A tryptophan on a helix lay at the heart of this site on nucleoside 2-deoxyribosyltransferase from Cladocopium goreaui, surrounded by other helical side chains and bordered by loops. The binder was a nanobody of 113 residues. All structures and effects on binding described here were computed rather than measured.

Target sequence: MEPDEPQADDEAMPSAAPRPGRCHLLLSGRFNSERVNNYMKAVKRRLEERRIPAYMVQAQVGQSFAELAWIGLSRAKGMVAFCTSDYGAYTGAGYETFHELEYAHDHQLQIFPIRLCEEWPPAPQDNPRGTIQNKLVFKNGLAFIDDRQMNNAEGAADQIADSVTSSGILFN

Starting nanobody: QVQLQESGGGLVQAGGSLRLSCAASGNIPPKNLDGWYRQAPGKEREFVAAIVGKTYKFYADSVKGRFTISRDNAKNTVYLQMNSLKPEDTAVYYCASNGGRYWGQGTQVTVSS

Structure prediction before any mutation:
């Protein structure tokens, strides 16, 4: 096939600007333990094996968390919520899961909760706003994937992938 | 076709203030995910600020406490209030929408010492 169009962004658009990119499922969760981080990466890996683009905010040295979080939200077509007991807790670090959840709910993105904690919905004591947001979203009849043992990331990802496929979410 | 147009740039003395505006036209999707970037001559682009949803705001460390992003949904316009400007803030400022799917042409901000 011939190319879609000539490269026009090298003179009109700033060269350092983020390029328009593939949309994705945003992986929303806390980055405060190696076990949870590895679980999220395993879900991401399996979703991508299933041809579902997935975005996890991971800042390298010198990268802006703020920019990466903005990109993640701005291109999200759905969100996977990794619901640990502290989901929605205040971090003070500029990455806040309760804001991500608020955005997804307010803009009617499909939300795929993975339950990773006994208390449901998660109720972080240090952030009443996050607790209220969790109750608003997760008690409103939204089905969750139960993997409280954190031992079936591939199964959780497969359930999400099946739902994405059947619902017709597009990542263009 | 969505178009973004920046305005409010100009020349200002150090310590002064400017307010940039980014107006969107055309058939805009309901998701208004807006940000500001800047590029000084000879430098890589730099993220400045973004606003997501109603209240979630992101700032680069270099502008925290001096710059404020806001949105007027009725006018479909995003603002960047820039206070306590420094010569280091001199750059072309670009607005972006929908995660960088749409970009403005930029407005020059020059801060004299």

Residues are numbered sequentially along each chain, not by an antibody scheme. At the outset, the binder's Tyr37, Ala50, Val52 and Phe58 gathered around the target's Trp70. CDR1 lay against the target's Tyr103 and His107, and the CDR3 backbone hydrogen-bonded to its Arg75. Every swap was made in the binder, and each variant was compared with the parent sequence, meaning the best design up to that point.

With leucine in place of Asp34, in CDR1, predicted affinity was much higher. Both side chains only grazed the target's Trp70, and the new contacts appeared elsewhere: the binder's Asn32 packed against and hydrogen-bonded to the target's His107, and its Gly99 backbone bonded to the target's Ser74. A carboxylate is costly to shield from water, so removing one near the indole may have let the neighbouring loops settle. Leu34 was carried forward.

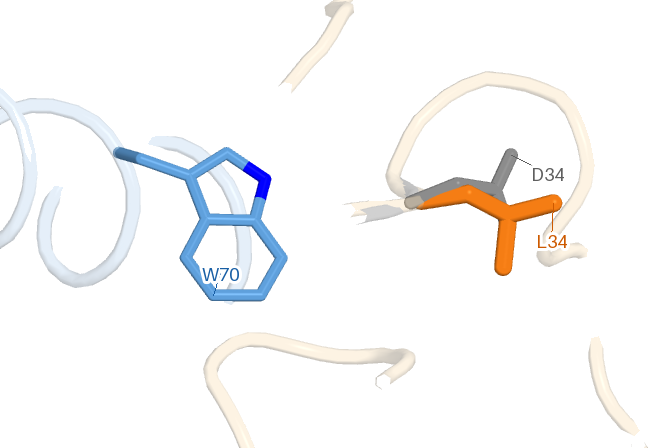
Leucine (orange) in place of Asp34 (gray), with the target's Trp70 in blue. These views use one predicted model apiece and draw its polar contacts as dashes; a bond that most other predictions lack is treated as absent in the text.

For the variant with glutamate in place of Asn98, in CDR3, modelled binding was essentially unchanged. Both residues hydrogen-bonded to the target's Arg75 through the backbone, which probably explained why the side chain mattered little. The binder's Asn32 lost its packing against the target's His107, and the swap was not kept.

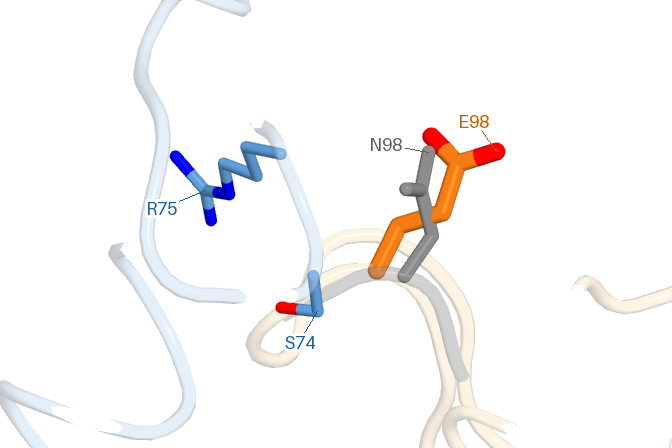
Glutamate in place of Asn98, with the target's Ser74 and Arg75.

Valine in place of Ala96, also in CDR3, was expected to leave affinity about where it was. The larger side chain rested against the target's Trp70, which alanine had scarcely reached. Meanwhile the binder's Lys31 replaced Asn32 against the target's His107, without the hydrogen bond, and its Arg45 lost packing with the target's Ala16. Gains and losses may have cancelled, and alanine stayed.

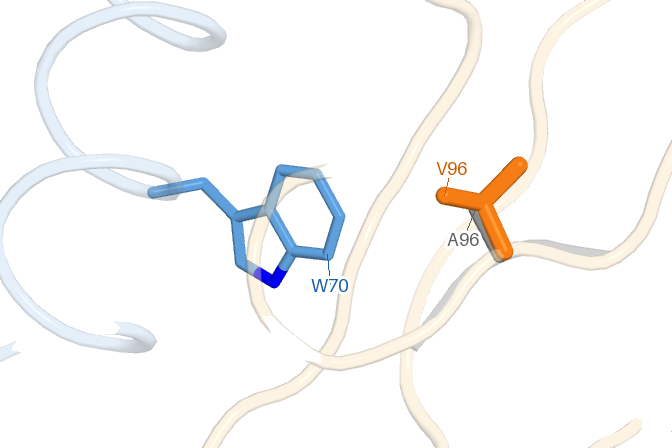
Valine in place of Ala96, with the target's Trp70.

Valine in place of Ala50, in CDR2, rendered the binder far less sticky in the prediction. Alanine had sat directly against the target's Trp70, whereas the variant could not be placed reliably on the target. With no new contacts to inspect, I could only infer that two extra methyl groups found no room against the ring. The parent sequence stood.

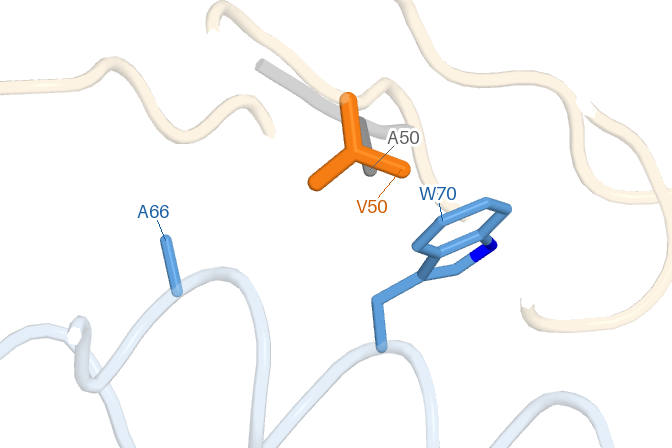
Valine in place of Ala50, with the target's Ala66 and Trp70.

One variant combined serine in place of Tyr56, tryptophan in place of Tyr59, glutamate in place of Ala96 and histidine in place of Asn98. Its computed interaction lost a great deal of strength against the parent sequence, and no trustworthy complex emerged. The binder's Tyr56 had lain against the target's Leu73, Glu96 and His99 and bonded to the Glu96 backbone. Binder positions 59 and 96 had merely brushed the target's Ala66 and Trp70, respectively, while 98 had held its Arg75 through the backbone. Lost packing at 56 or a charge near the indole could each have hurt, but no swap could be singled out, and all were discarded.

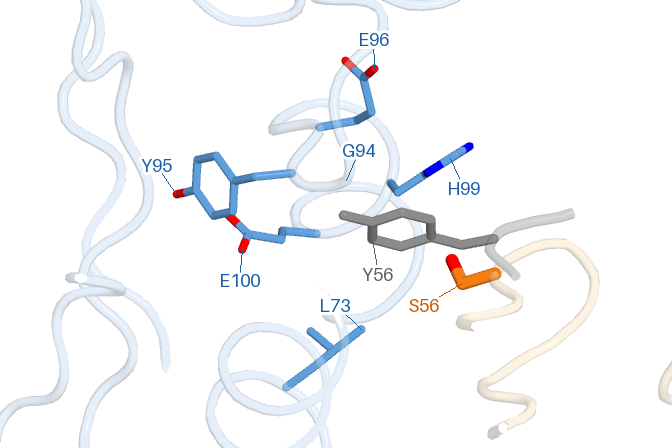
Serine in place of Tyr56, with target residues including Leu73, Glu96 and His99.

The variant with valine in place of Ile51, in CDR2, was predicted to behave much like the parent sequence. Either residue made only glancing contact with the target's Trp70, so trimming a methyl group apparently took nothing from the interface. Isoleucine remained.

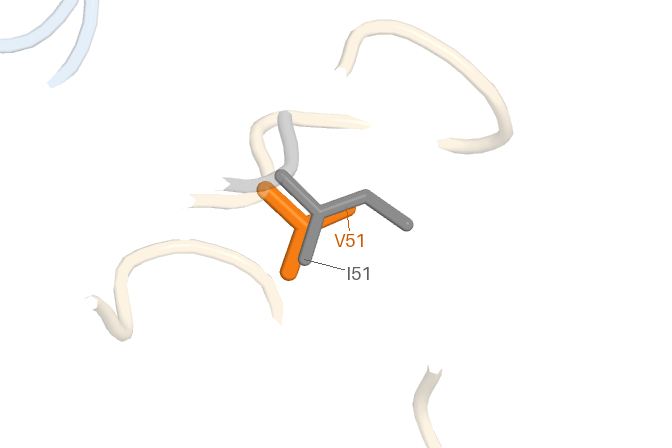
Valine in place of Ile51, with no target residue near enough to be drawn.

Once glutamine stood in place of Leu34, expected affinity was about the same. Glutamine also just skimmed the target's Trp70, while the binder's Val52 picked up packing against that ring. Since a neutral polar side chain served as well as a hydrophobic one, the earlier gain probably owed more to losing aspartate than to acquiring leucine. Leu34 was retained.

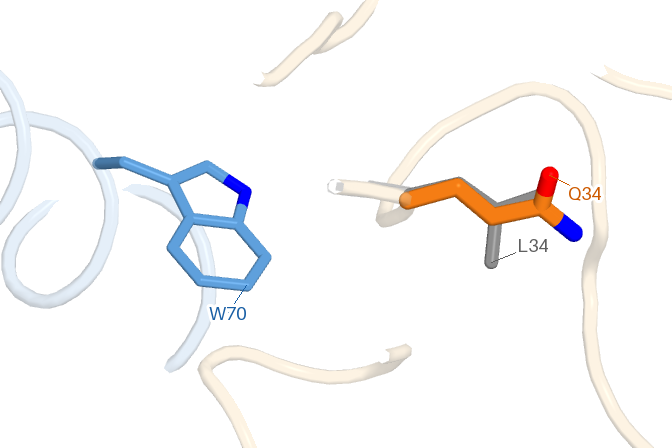
Glutamine in place of Leu34, with the target's Trp70.

For the variant with proline in place of Phe58, in CDR2, predicted binding held roughly steady. The phenyl ring had covered the target's Ala66, Ala69 and Trp70, but proline reached only Ala66. The binder also lost hydrogen bonds from Tyr56 and Gly99 and packing from Arg45, though its Val52 gained contact with the target's Trp70. These contacts did not readily explain so mild a result. Phenylalanine stayed.

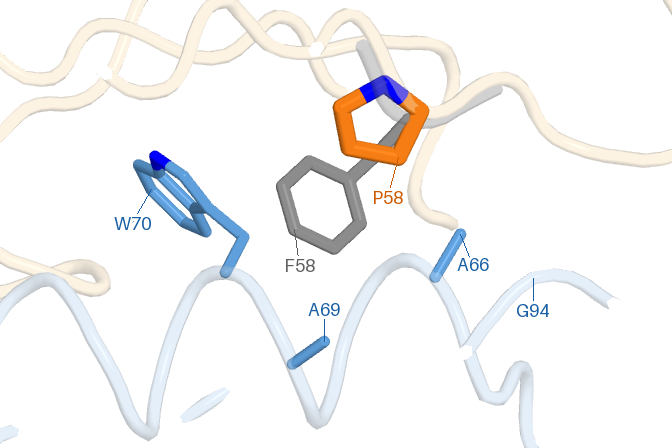
Proline in place of Phe58, with the target's Ala66, Ala69, Trp70 and Gly94.

Arginine in place of Asn32, methionine in place of Leu34, serine in place of Asn98 and tyrosine in place of Gly99 were together expected to lower affinity sharply. In the parent sequence, Asn32 had engaged the target's His107, Leu34 had grazed its Trp70, and the backbone at 98 and 99 had bonded to its Arg75 and Ser74. The variant found no dependable binding position. Glycine permits close approaches and backbone angles that tyrosine may not, which made 99 a plausible suspect, although it was not tested alone. None of these swaps was kept.

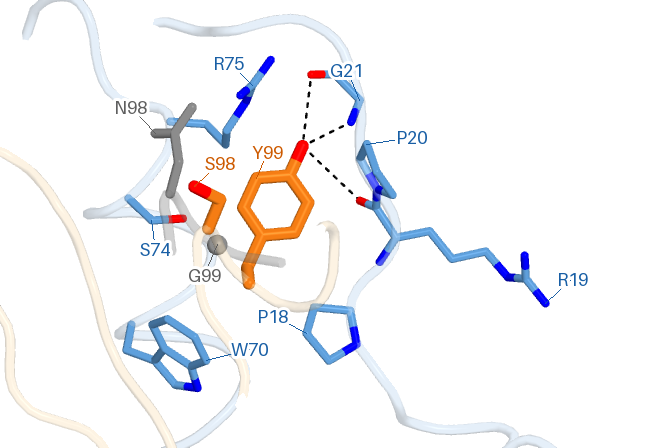
Tyrosine in place of Gly99 and serine in place of Asn98, with target residues including Trp70, Ser74 and Arg75.

Proline in place of Leu33, in CDR1, made the modelled binder stickier toward the target. Like leucine, proline nestled against the target's Ser74 and Tyr103. The hold on the target's His107 changed, however, as the binder's Asn32 let go and its Pro30 backbone formed a hydrogen bond. Proline restricts the backbone, so it may have steadied the loop in a shape suited to this surface. Pro33 joined the parent sequence.

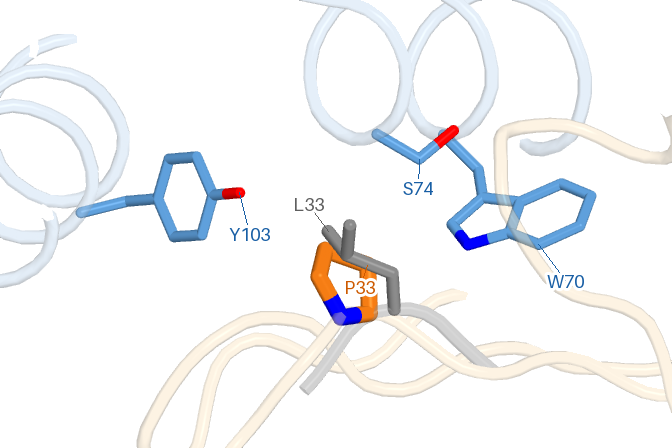
Proline in place of Leu33, with the target's Trp70, Ser74 and Tyr103.

With alanine in place of Pro30, the computed interaction kept about the strength of the parent sequence. The backbone hydrogen bond to the target's His107 gave way to a faint contact, suggesting that this bond was not the main benefit of the binder's Pro33. The swap was set aside.

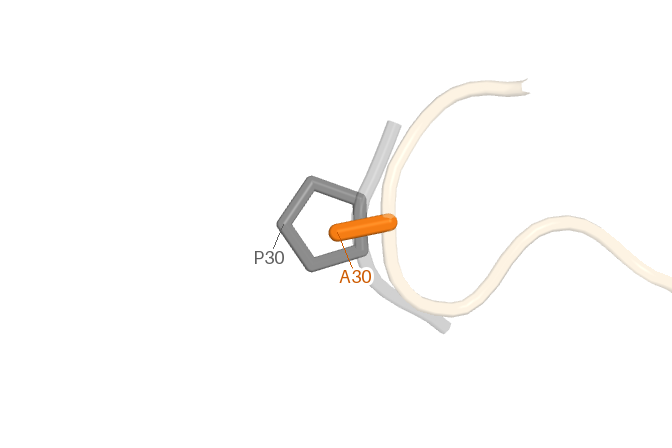
Alanine in place of Pro30, with no target residue close enough to be shown.

The variant with isoleucine in place of Val52, in CDR2, was predicted to be a poorer binder. Valine had fitted against the target's Leu73 and Tyr103. Isoleucine kept both and reached Trp70 as well, but the binder's Phe58 lost its packing with the target's Leu73. The extra methyl group may have crowded an already filled hydrophobic cluster, and valine was retained.

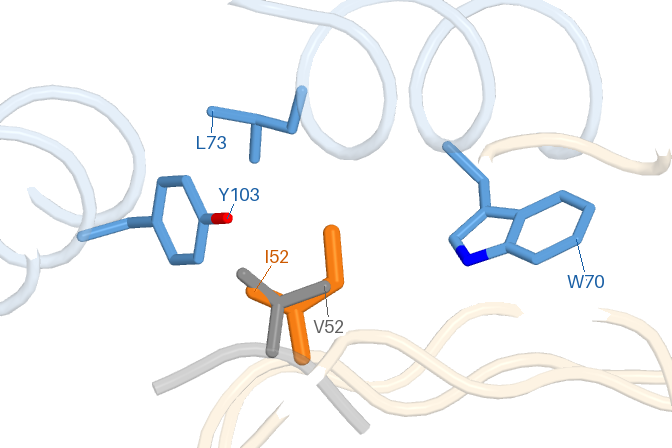
Isoleucine in place of Val52, with the target's Trp70, Leu73 and Tyr103.

With glutamine in place of Lys31, in CDR1, computed affinity hardly moved. Neither side chain did more than brush the target's His107, so the positive charge seemed dispensable. The parent sequence stayed as it was.

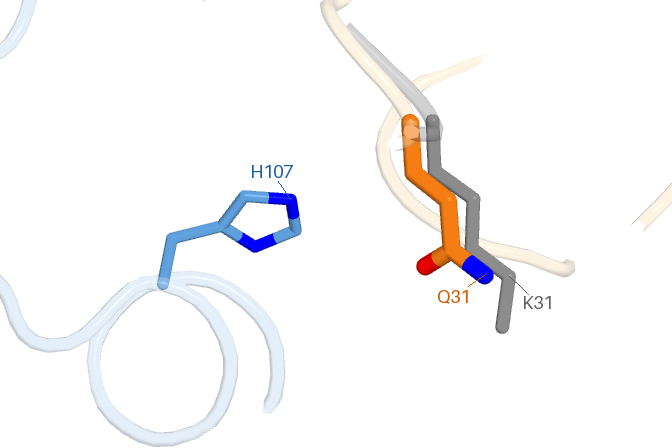
Glutamine in place of Lys31, with the target's His107.

For the variant with glutamate in place of Arg101, in CDR3, binding was predicted to persist largely unchanged. Arginine had lain against the target's Gly21 and Arg75 and bonded to the backbones of its Gly21 and Asn172. Glutamate instead met the target's Pro20 and formed a salt bridge with Arg75. The binder's Trp103 gained packing with the target's Ala17, while its Gly99 lost a backbone bond to the target's Arg75. The charge reversal seemed an even trade and was not adopted.

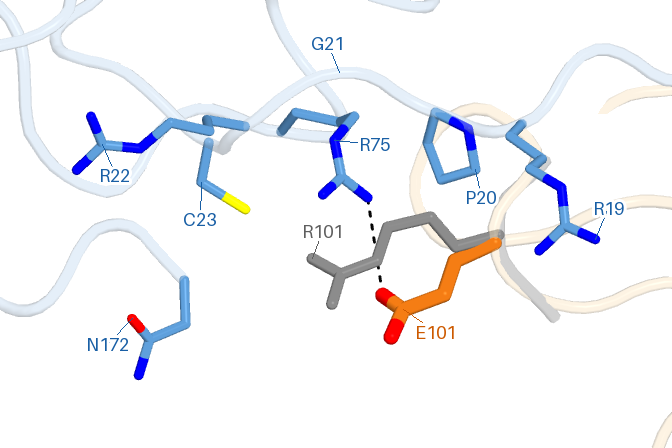
Glutamate in place of Arg101, with target residues including Pro20, Gly21, Arg75 and Asn172.

Glutamine in place of Lys31, serine in place of Gly53, leucine in place of Tyr56 and glutamate in place of Asn98 were together expected to raise affinity. The binder's Gln31 took over from Pro30 the backbone hydrogen bond to the target's His107. Ser53 had no consistent contact where glycine had skimmed the target's Tyr103, and Glu98 kept the backbone bond to the target's Arg75. Tyr56 had touched the target's Leu73, Glu96 and His99 and bonded to the backbones of its Gly94 and Glu96. Leucine lay against the target's Tyr95 and His99, and the binder's Phe58 now reached Tyr95 too. The swaps at 31 and 98 had each been neutral alone, which pointed toward CDR2 and perhaps this new hydrophobic packing, but neither swap there was isolated. All four were carried forward.

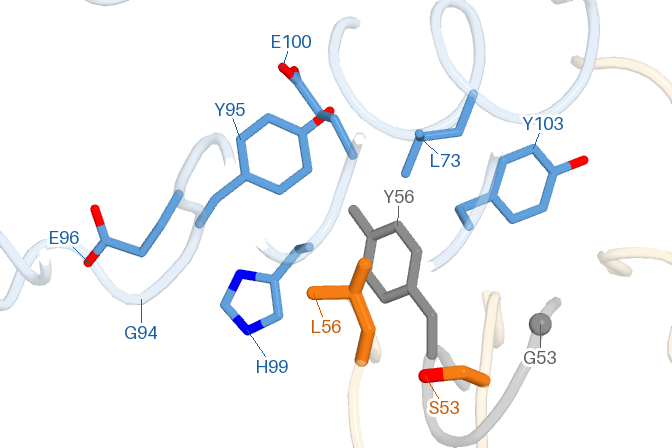
Leucine in place of Tyr56 and serine in place of Gly53, with target residues including Tyr95, His99 and Tyr103.

That variant was the best overall, differing from the start by Gln31, Pro33, Leu34, Ser53, Leu56 and Glu98. It was predicted to bind far better than the starting nanobody, with a confidently modelled interface.

Final nanobody: QVQLQESGGGLVQAGGSLRLSCAASGNIPPQNPLGWYRQAPGKEREFVAAIVSKTLKFYADSVKGRFTISRDNAKNTVYLQMNSLKPEDTAVYYCASEGGRYWGQGTQVTVSS

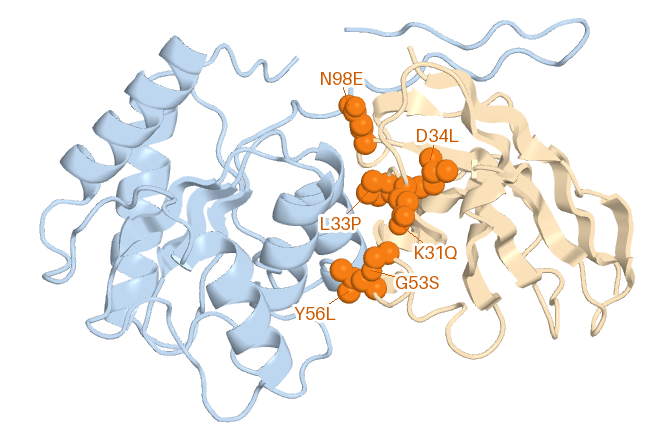
The whole final complex, with the target pale blue, the binder pale orange and the side chains that differ from the start as orange spheres.

The predictions favored a close-fitting, mostly hydrophobic surface around the target's Trp70, Leu73 and Tyr103. The binder's framework supplied the aromatic Phe47 and Tyr37, the latter hydrogen-bonded to the target's Glu67 and Trp70, though neither was varied. CDR2 did best with alanine at 50 and valine at 52, while Leu56 and Phe58 extended the packing to the target's Tyr95. Proline was also tolerated at 58 in an earlier parent sequence. In CDR1, the predictions preferred proline at 33 and an uncharged residue, leucine or glutamine, at 34.

At the rim, the binder's backbone at 31, 98 and 99 bonded to the target's His107, Arg75 and Ser74, and binder positions 31, 98 and 101 tolerated changes of charge. Keeping glycine at 99 seemed prudent, although the evidence came only from combined swaps. What the predictions most clearly disfavored was aspartate at 34 and added bulk at 50 or 52, where even a slightly larger hydrophobic side chain weakened modelled binding.